The binder covered a mostly loop-built surface of an HMA domain-containing protein from Flavobertium, comprising the N-terminus, a turn leading from a helix into a strand, and a loop bearing phenylalanine, lysine and isoleucine. All structures and binding outcomes here came from computational prediction, and none was measured experimentally.

Target sequence, possibly one domain of the protein: MRTTIKRQIPVLQMGCASCANKIASKVQVLNGIVSAEVNYASAMLSLEFFPKIITLSEVQKAVQDAGYDLFIEEGANENKTLSSIQEEN

Starting design, a 93-residue minibinder: SEFAEDAERMLERAAEEMTPENAEEGLEKAMKAVRALVKKYGGKEISEKEEDEFAARLTKMNKKLKKKGFSQKTASKIIVALAMAFDEAIEAS

Here is the predicted structure of the unmutated complex.
Amino acid sequence: MRTTIKRQIPVLQMGCASCANKIASKVQVLNGIVSAEVNYASAMLSLEFFPKIITLSEVQKAVQDAGYDLFIEEGANENKTLSSIQEEN
Amino acid sequence: SEFAEDAERMLERAAEEMTPENAEEGLEKAMKAVRALVKKYGGKEISEKEEDEFAARLTKMNKKLKKKGFSQKTASKIIVALAMAFDEAIEAS
């Protein structure tokens, strides 16, 4: 647990400003989350967490259970995938 | 491993002693125990495997606290504080 990880993750299906607070509250209570903030204007989750305690897949499941989603990239082409999402939006 | 057994005993004892009414005092006591554990095992000499073992025990502690009636929010804050105390103690070694 020597380090935390900081990530900016696109939030999908967020249709209102009150949704941002709901998502942040749902993530903040998860085991191993140092901080979670959602910016409605940018549609981004700002997350700091202990990777040895919680995984991004577990965070995604909690967000999905609340009725939303996170775009989480795996593999070598993360920049290309992120560009595709920005173009589609 | 001896580290994993010591970590488990320390965290289980801390979880057993904690109640929602004494959470602040209980957390301070648990943080002192975490610092003592880190010192016993040499601080920065603690391996990545031993860090994984401690993280697994923190996850067990989170579940135990919630079964005892701690809210998810309070249990999460306790675990984060202990994880930070562990890392701070390593850095201070």

The binder's third helix faced target Met1, Arg2, Asn31 and Lys52. Its fourth ran from target Leu30 past Val34 and Phe50 to the N-terminus.

## Trial 1: positions 83 and 87

The variant p.Ala83Pro/p.Asp87Glu ranked far lower than the start. In helix 4, Ala83 had rested against target Met1 and Phe50, and Asp87 against Met1 and Arg2. The variant could not be placed reliably on the target. Proline lacks a backbone amide hydrogen and may have distorted the helix, although its effect was not isolated.

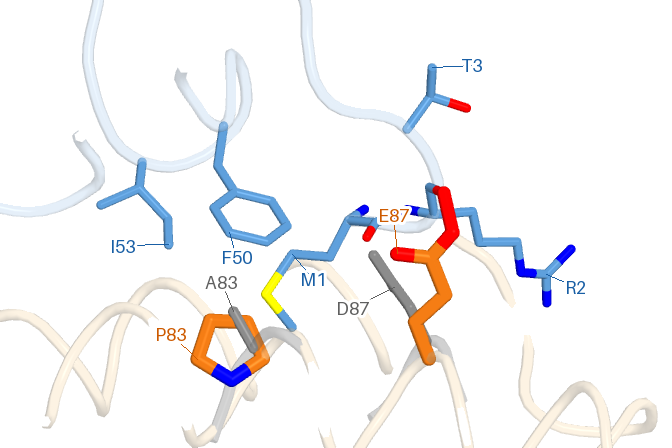
Substitutions p.Ala83Pro/p.Asp87Glu, with old side chains gray, new ones orange, and target Met1, Arg2, Thr3, Phe50 and Ile53 blue. Here and below, any dashes link polar atoms that lie close in one sampled model; the text counts only contacts that most of the models share.

## Trial 2: position 76

The substitution p.Ser76Asn was predicted to stabilize the complex. Serine, on helix 4, had hydrogen-bonded to the backbone of target Leu30. Asparagine bonded to the backbone of target Gln28, Leu30, Gly32 and Ile33 while nestling against Val29 and Leu30. Its amide reaches farther than a serine hydroxyl and offers both donor and acceptor groups, which probably suited the exposed backbone of this turn. This design became the running best.

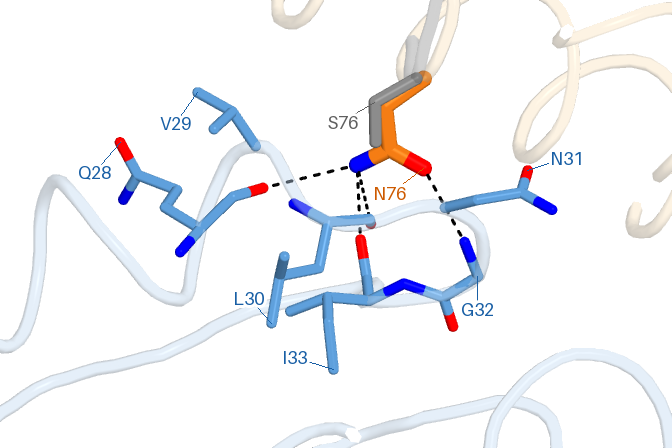
Substitution p.Ser76Asn beside target residues Gln28 through Ile33.

## Trial 3: position 62

With p.Asn62Leu, the design ranked far below the running best. Both side chains lay against target Asn31 from helix 3, but neighbouring contacts shifted. Binder Thr59 lost its hydrogen bond to Asn31, and binder Asn76 traded packing against target Val29 and Leu30 for Asn31. New hydrogen bonds from binder Gln72 to Asn31 and the Val29 backbone apparently did not compensate. A nonpolar side chain may have unsettled this polar cluster.

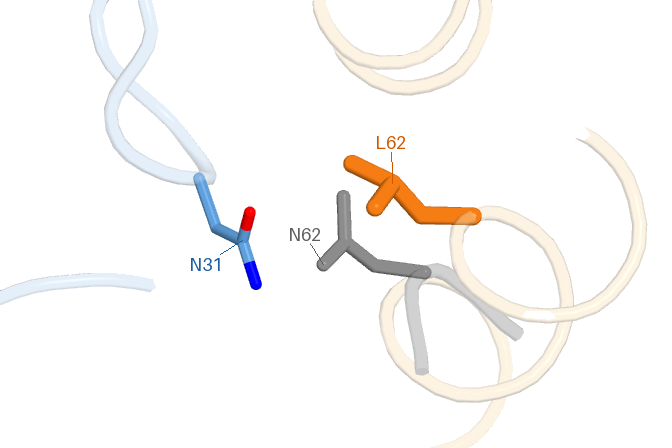
Substitution p.Asn62Leu next to target Asn31.

## Trial 4: positions 52 and 79

Together, p.Asp52Tyr/p.Ile79Trp were predicted to destabilize the complex severely. Asp52 in helix 3 had formed a salt bridge with target Lys52, while Ile79 in helix 4 had only grazed target Asn31 and Ile53. No dependable binding arrangement emerged. Either the lost charge or crowding by tryptophan could have contributed.

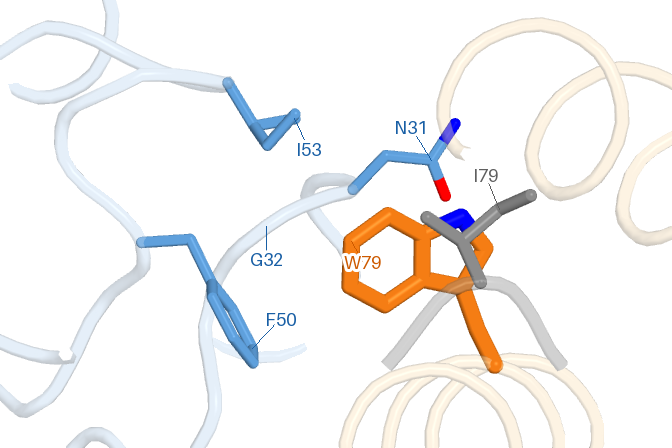
Substitution p.Ile79Trp with target Asn31, Gly32, Phe50 and Ile53.

## Trial 5: positions 48 and 58

The helix 3 pair p.Glu48Phe/p.Leu58Glu ranked much lower. Glu48 had paired with the positive charge of target Lys52, and Leu58 had lightly touched target Met1 and Ile53. The variant's placement was uncertain. Removing a salt bridge and putting a carboxylate near hydrophobic side chains were both plausible costs.

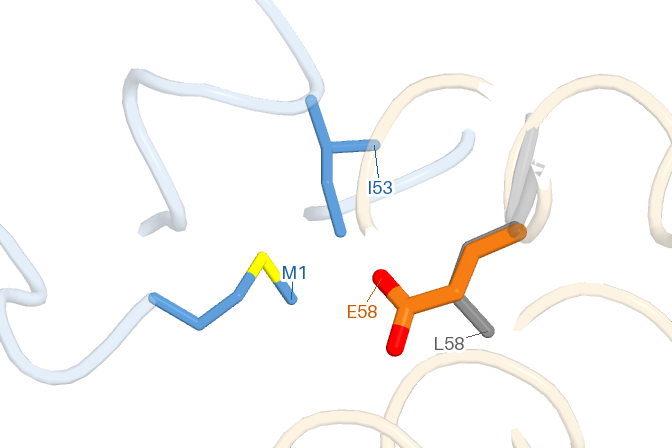
Substitution p.Leu58Glu, overlaid on the earlier design's pose, with target Met1 and Ile53.

## Trial 6: positions 83 and 87

For p.Ala83Leu/p.Asp87Tyr, the prediction was strong destabilization. Leu83 kept alanine's contact with target Phe50 and added Ile53. Tyr87 leaned on target Thr3 and Phe50, whereas aspartate had met Met1 and Arg2. The added bulk may have fitted poorly, or the acid near Arg2 may have been missed.

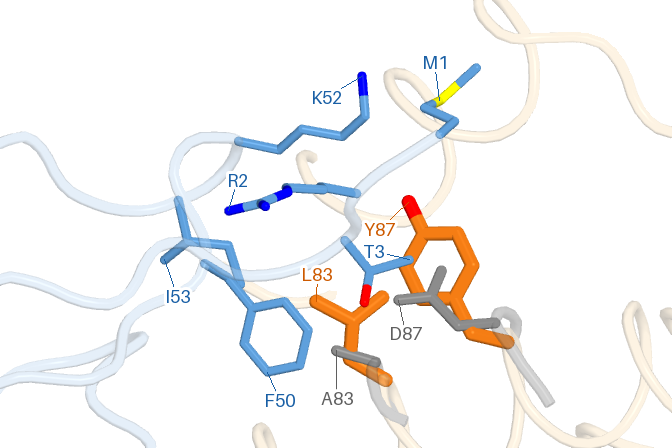
Substitutions p.Ala83Leu/p.Asp87Tyr among target Met1, Arg2, Thr3, Phe50 and Ile53.

## Trial 7: positions 51 and 58

Introducing p.Glu51Arg/p.Leu58Ala sent the design far lower in rank. Glu51 in helix 3 had hydrogen-bonded to the backbone of target Met1 and lain against Lys52. The new contacts could not be assigned with confidence. Arginine may have been repelled by this positively charged patch, while alanine removed most of a hydrophobic side chain that could have supported the binder's fold.

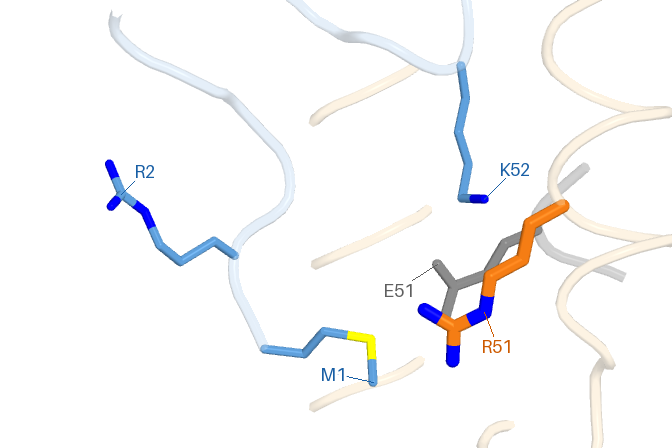
Substitution p.Glu51Arg near target Met1, Arg2 and Lys52.

## Trial 8: position 54

On its own, p.Phe54Val ranked lower. The phenylalanine ring had extended from helix 3 onto target Met1, but valine made no persistent target contact. The shorter side chain probably left the methionine less well covered.

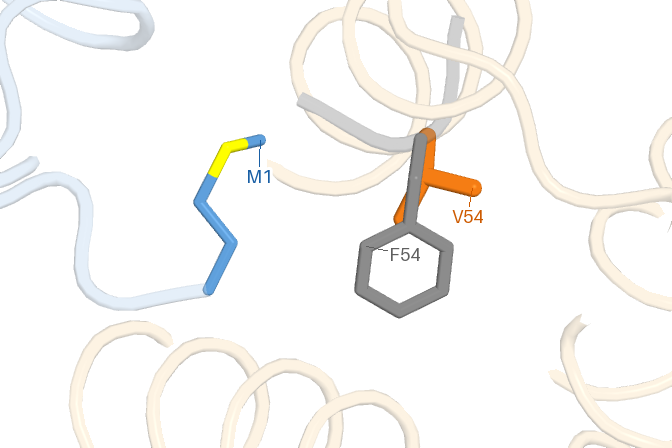
Substitution p.Phe54Val with target Met1.

## Trial 9: positions 73 and 83

The helix 4 substitutions p.Lys73Tyr/p.Ala83Ile were predicted to destabilize the complex greatly. Tyr73, like lysine, touched target Val29. Ile83 retained target Phe50 and added Met1 and Ile53, while binder Leu58 and Ile90 gained packing against target Ile53 and Arg2, respectively. However, binder Val80 lost target Gly32, and binder Met84 lost Val34 and Phe50. Extra bulk at position 83 may have shifted how the helix sat, though tyrosine's role was not separated.

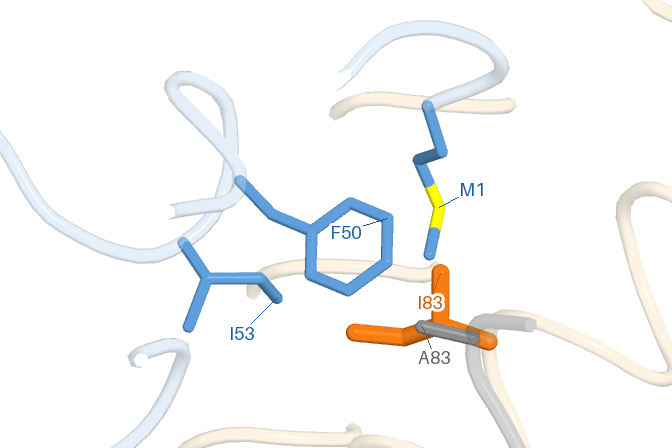
Substitution p.Ala83Ile beside target Met1, Phe50 and Ile53.

## Trial 10: positions 58 and 86

The design carrying p.Leu58Val/p.Phe86Asp ranked far lower. Phe86 in helix 4 had pressed against target Met1, with binder Leu58 at the methionine's edge. The variant had no trustworthy bound position. Shortening one side chain and charging the other plausibly disrupted the hydrophobic seat for Met1.

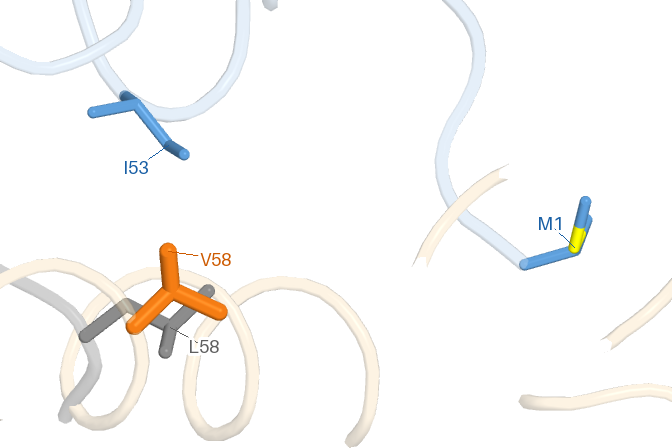
Substitution p.Leu58Val near target Met1 and Ile53.

## Trial 11: positions 62 and 84

Combining p.Asn62Met/p.Met84Phe was predicted to destabilize the complex. Met62 still touched target Asn31, and Phe84 in helix 4 kept target Val34 and Phe50 while adding Thr4. These contacts did not explain the decline. Losing the amide at position 62 would be consistent with trial 3, but phenylalanine could also have contributed.

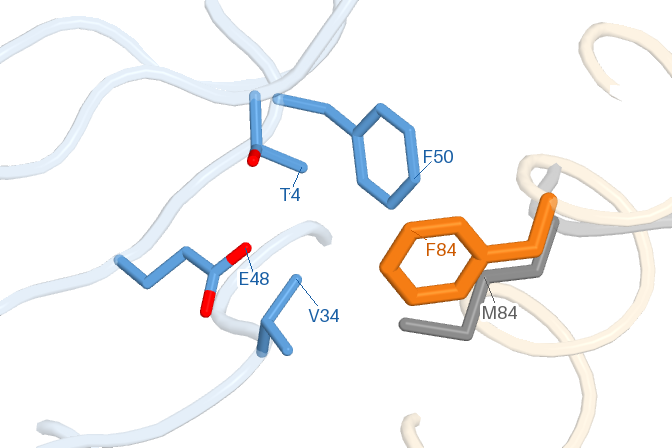
Substitution p.Met84Phe with target Thr4, Val34, Glu48 and Phe50.

## Trial 12: positions 80 and 87

With p.Val80Met/p.Asp87Phe, the binder ranked much lower. Val80 in helix 4 had sat against target Gly32 and Val34, and Asp87 against Met1 and Arg2. No reliable interface was obtained. Methionine may have been too long for the close approach to glycine, and phenylalanine removed a negative charge near Arg2.

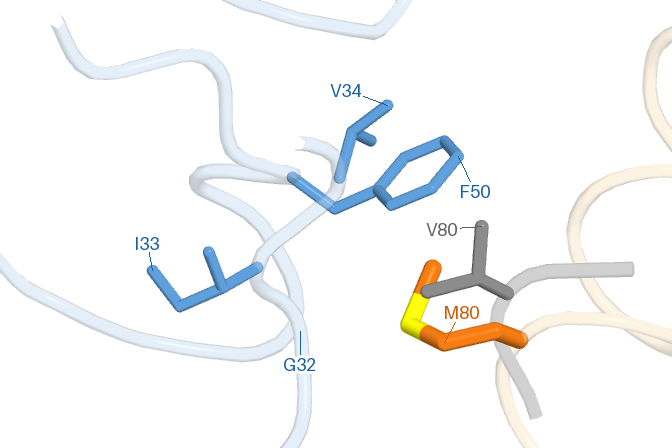
Substitution p.Val80Met beside target Gly32, Ile33, Val34 and Phe50.

## Trial 13: positions 79 and 87

The pair p.Ile79Phe/p.Asp87Val brought a large predicted destabilization. Where isoleucine had only brushed the target, Phe79 packed against its Asn31, Gly32 and Ile53. Val87 kept target Arg2 but lost Met1. On binder helix 3, Glu51 and Ala55 stopped packing against target Lys52, and Thr59 lost its hydrogen bond to Asn31. The ring may have wedged that helix away, although valine's share remained unknown.

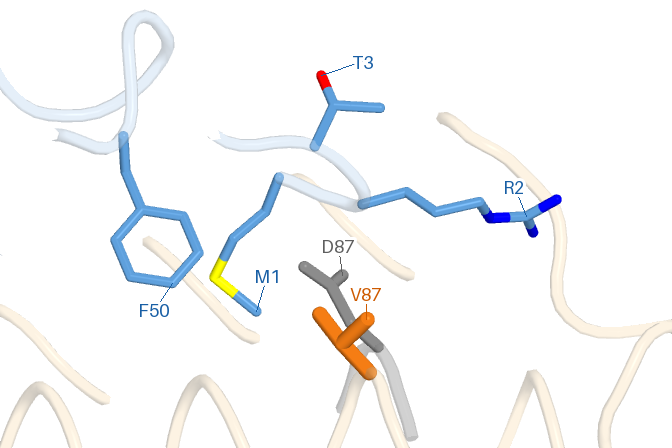
Substitution p.Asp87Val with target Met1, Arg2, Thr3 and Phe50.

## Trial 14: positions 72 and 84

The variant p.Gln72Pro/p.Met84His ranked higher. In helix 4, Pro72 preserved glutamine's contact with target Val29. His84 kept target Phe50 but gave up Val34, and binder Val80 lost target Gly32, so the contacts offered no clear explanation. Proline might have steadied the beginning of the helix, or histidine's ring might have suited Phe50. Both substitutions joined Asn76 in the running best.

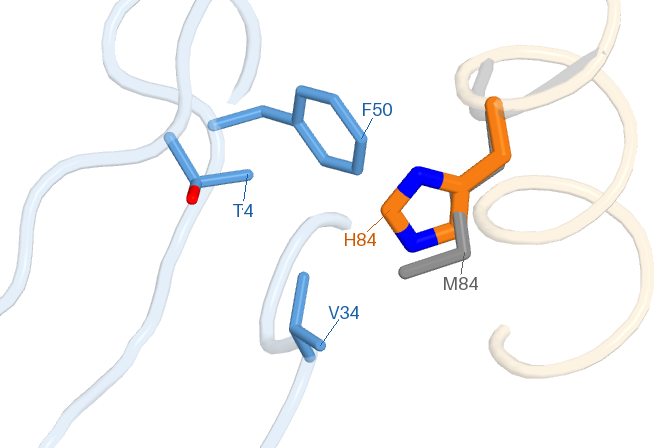
Substitution p.Met84His near target Thr4, Val34 and Phe50.

## Trial 15: positions 45 and 47

After p.Glu45Asn/p.Ser47Thr, the rank was essentially unchanged. Neither loop position engaged the target consistently, before or after. Binder Ile46 lost its backbone hydrogen bond to target Arg2 without evident cost. The substitutions were not carried forward.

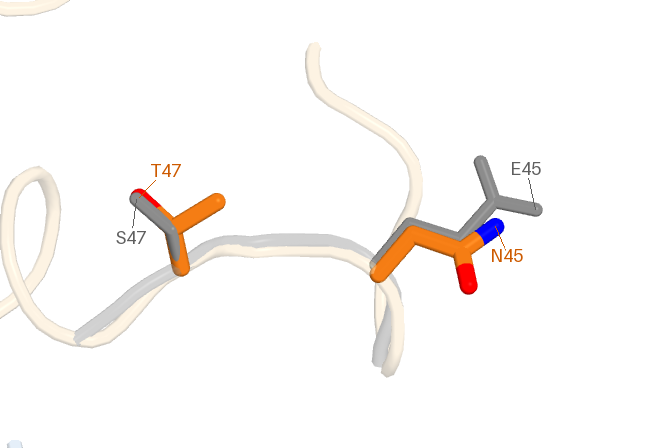
Substitutions p.Glu45Asn/p.Ser47Thr, with no target residue close enough to draw.

## Trial 16: positions 47 and 66

The combination p.Ser47Thr/p.Lys66Leu ranked about level with the running best, which was retained. Old and new side chains alike lacked lasting target contacts, both in the loop at 47 and on helix 3 at 66. Binder Asn62 lost a hydrogen bond to target Asn31, suggesting that this bond alone was not decisive.

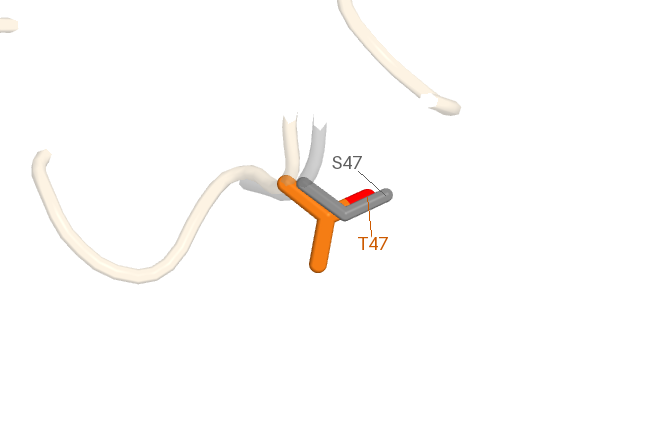
Substitution p.Ser47Thr, with no target residue near enough to show.

## The resulting design

The best design overall carried p.Gln72Pro/p.Ser76Asn/p.Met84His. It ranked far higher than the start and had a confidently predicted interface.

Final sequence: SEFAEDAERMLERAAEEMTPENAEEGLEKAMKAVRALVKKYGGKEISEKEEDEFAARLTKMNKKLKKKGFSPKTANKIIVALAHAFDEAIEAS

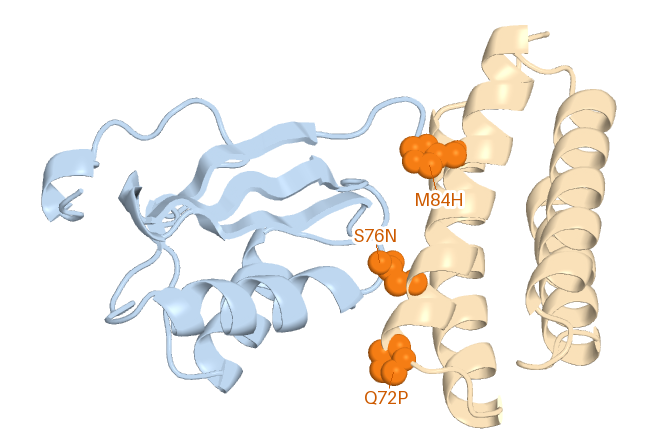
The whole final complex, with the target pale blue, the binder pale orange, and side chains differing from the start as orange spheres.

The predictions favored asparagine at binder position 76, bonding to the target backbone between Gln28 and Ile33, as the only gain traced to a single substitution. Nearby, polar Thr59 and Asn62 met target Asn31, and designs with hydrophobic residues at 62 ranked lower. Pro72 and His84 were favored as a pair.

Target Met1 sat among the binder's hydrophobic Phe54, Ala55, Leu58, Ala83 and Phe86, with phenylalanine preferred over valine at 54. The binder's acids complemented the target's positive charges, Glu48 and Asp52 at Lys52, and Glu51 and Asp87 at Arg2. On the less direct evidence of paired substitutions, the predictions favored keeping these acids, keeping charge out of positions 58 and 86, and avoiding larger side chains at 79, 80 and 83 or proline at 83.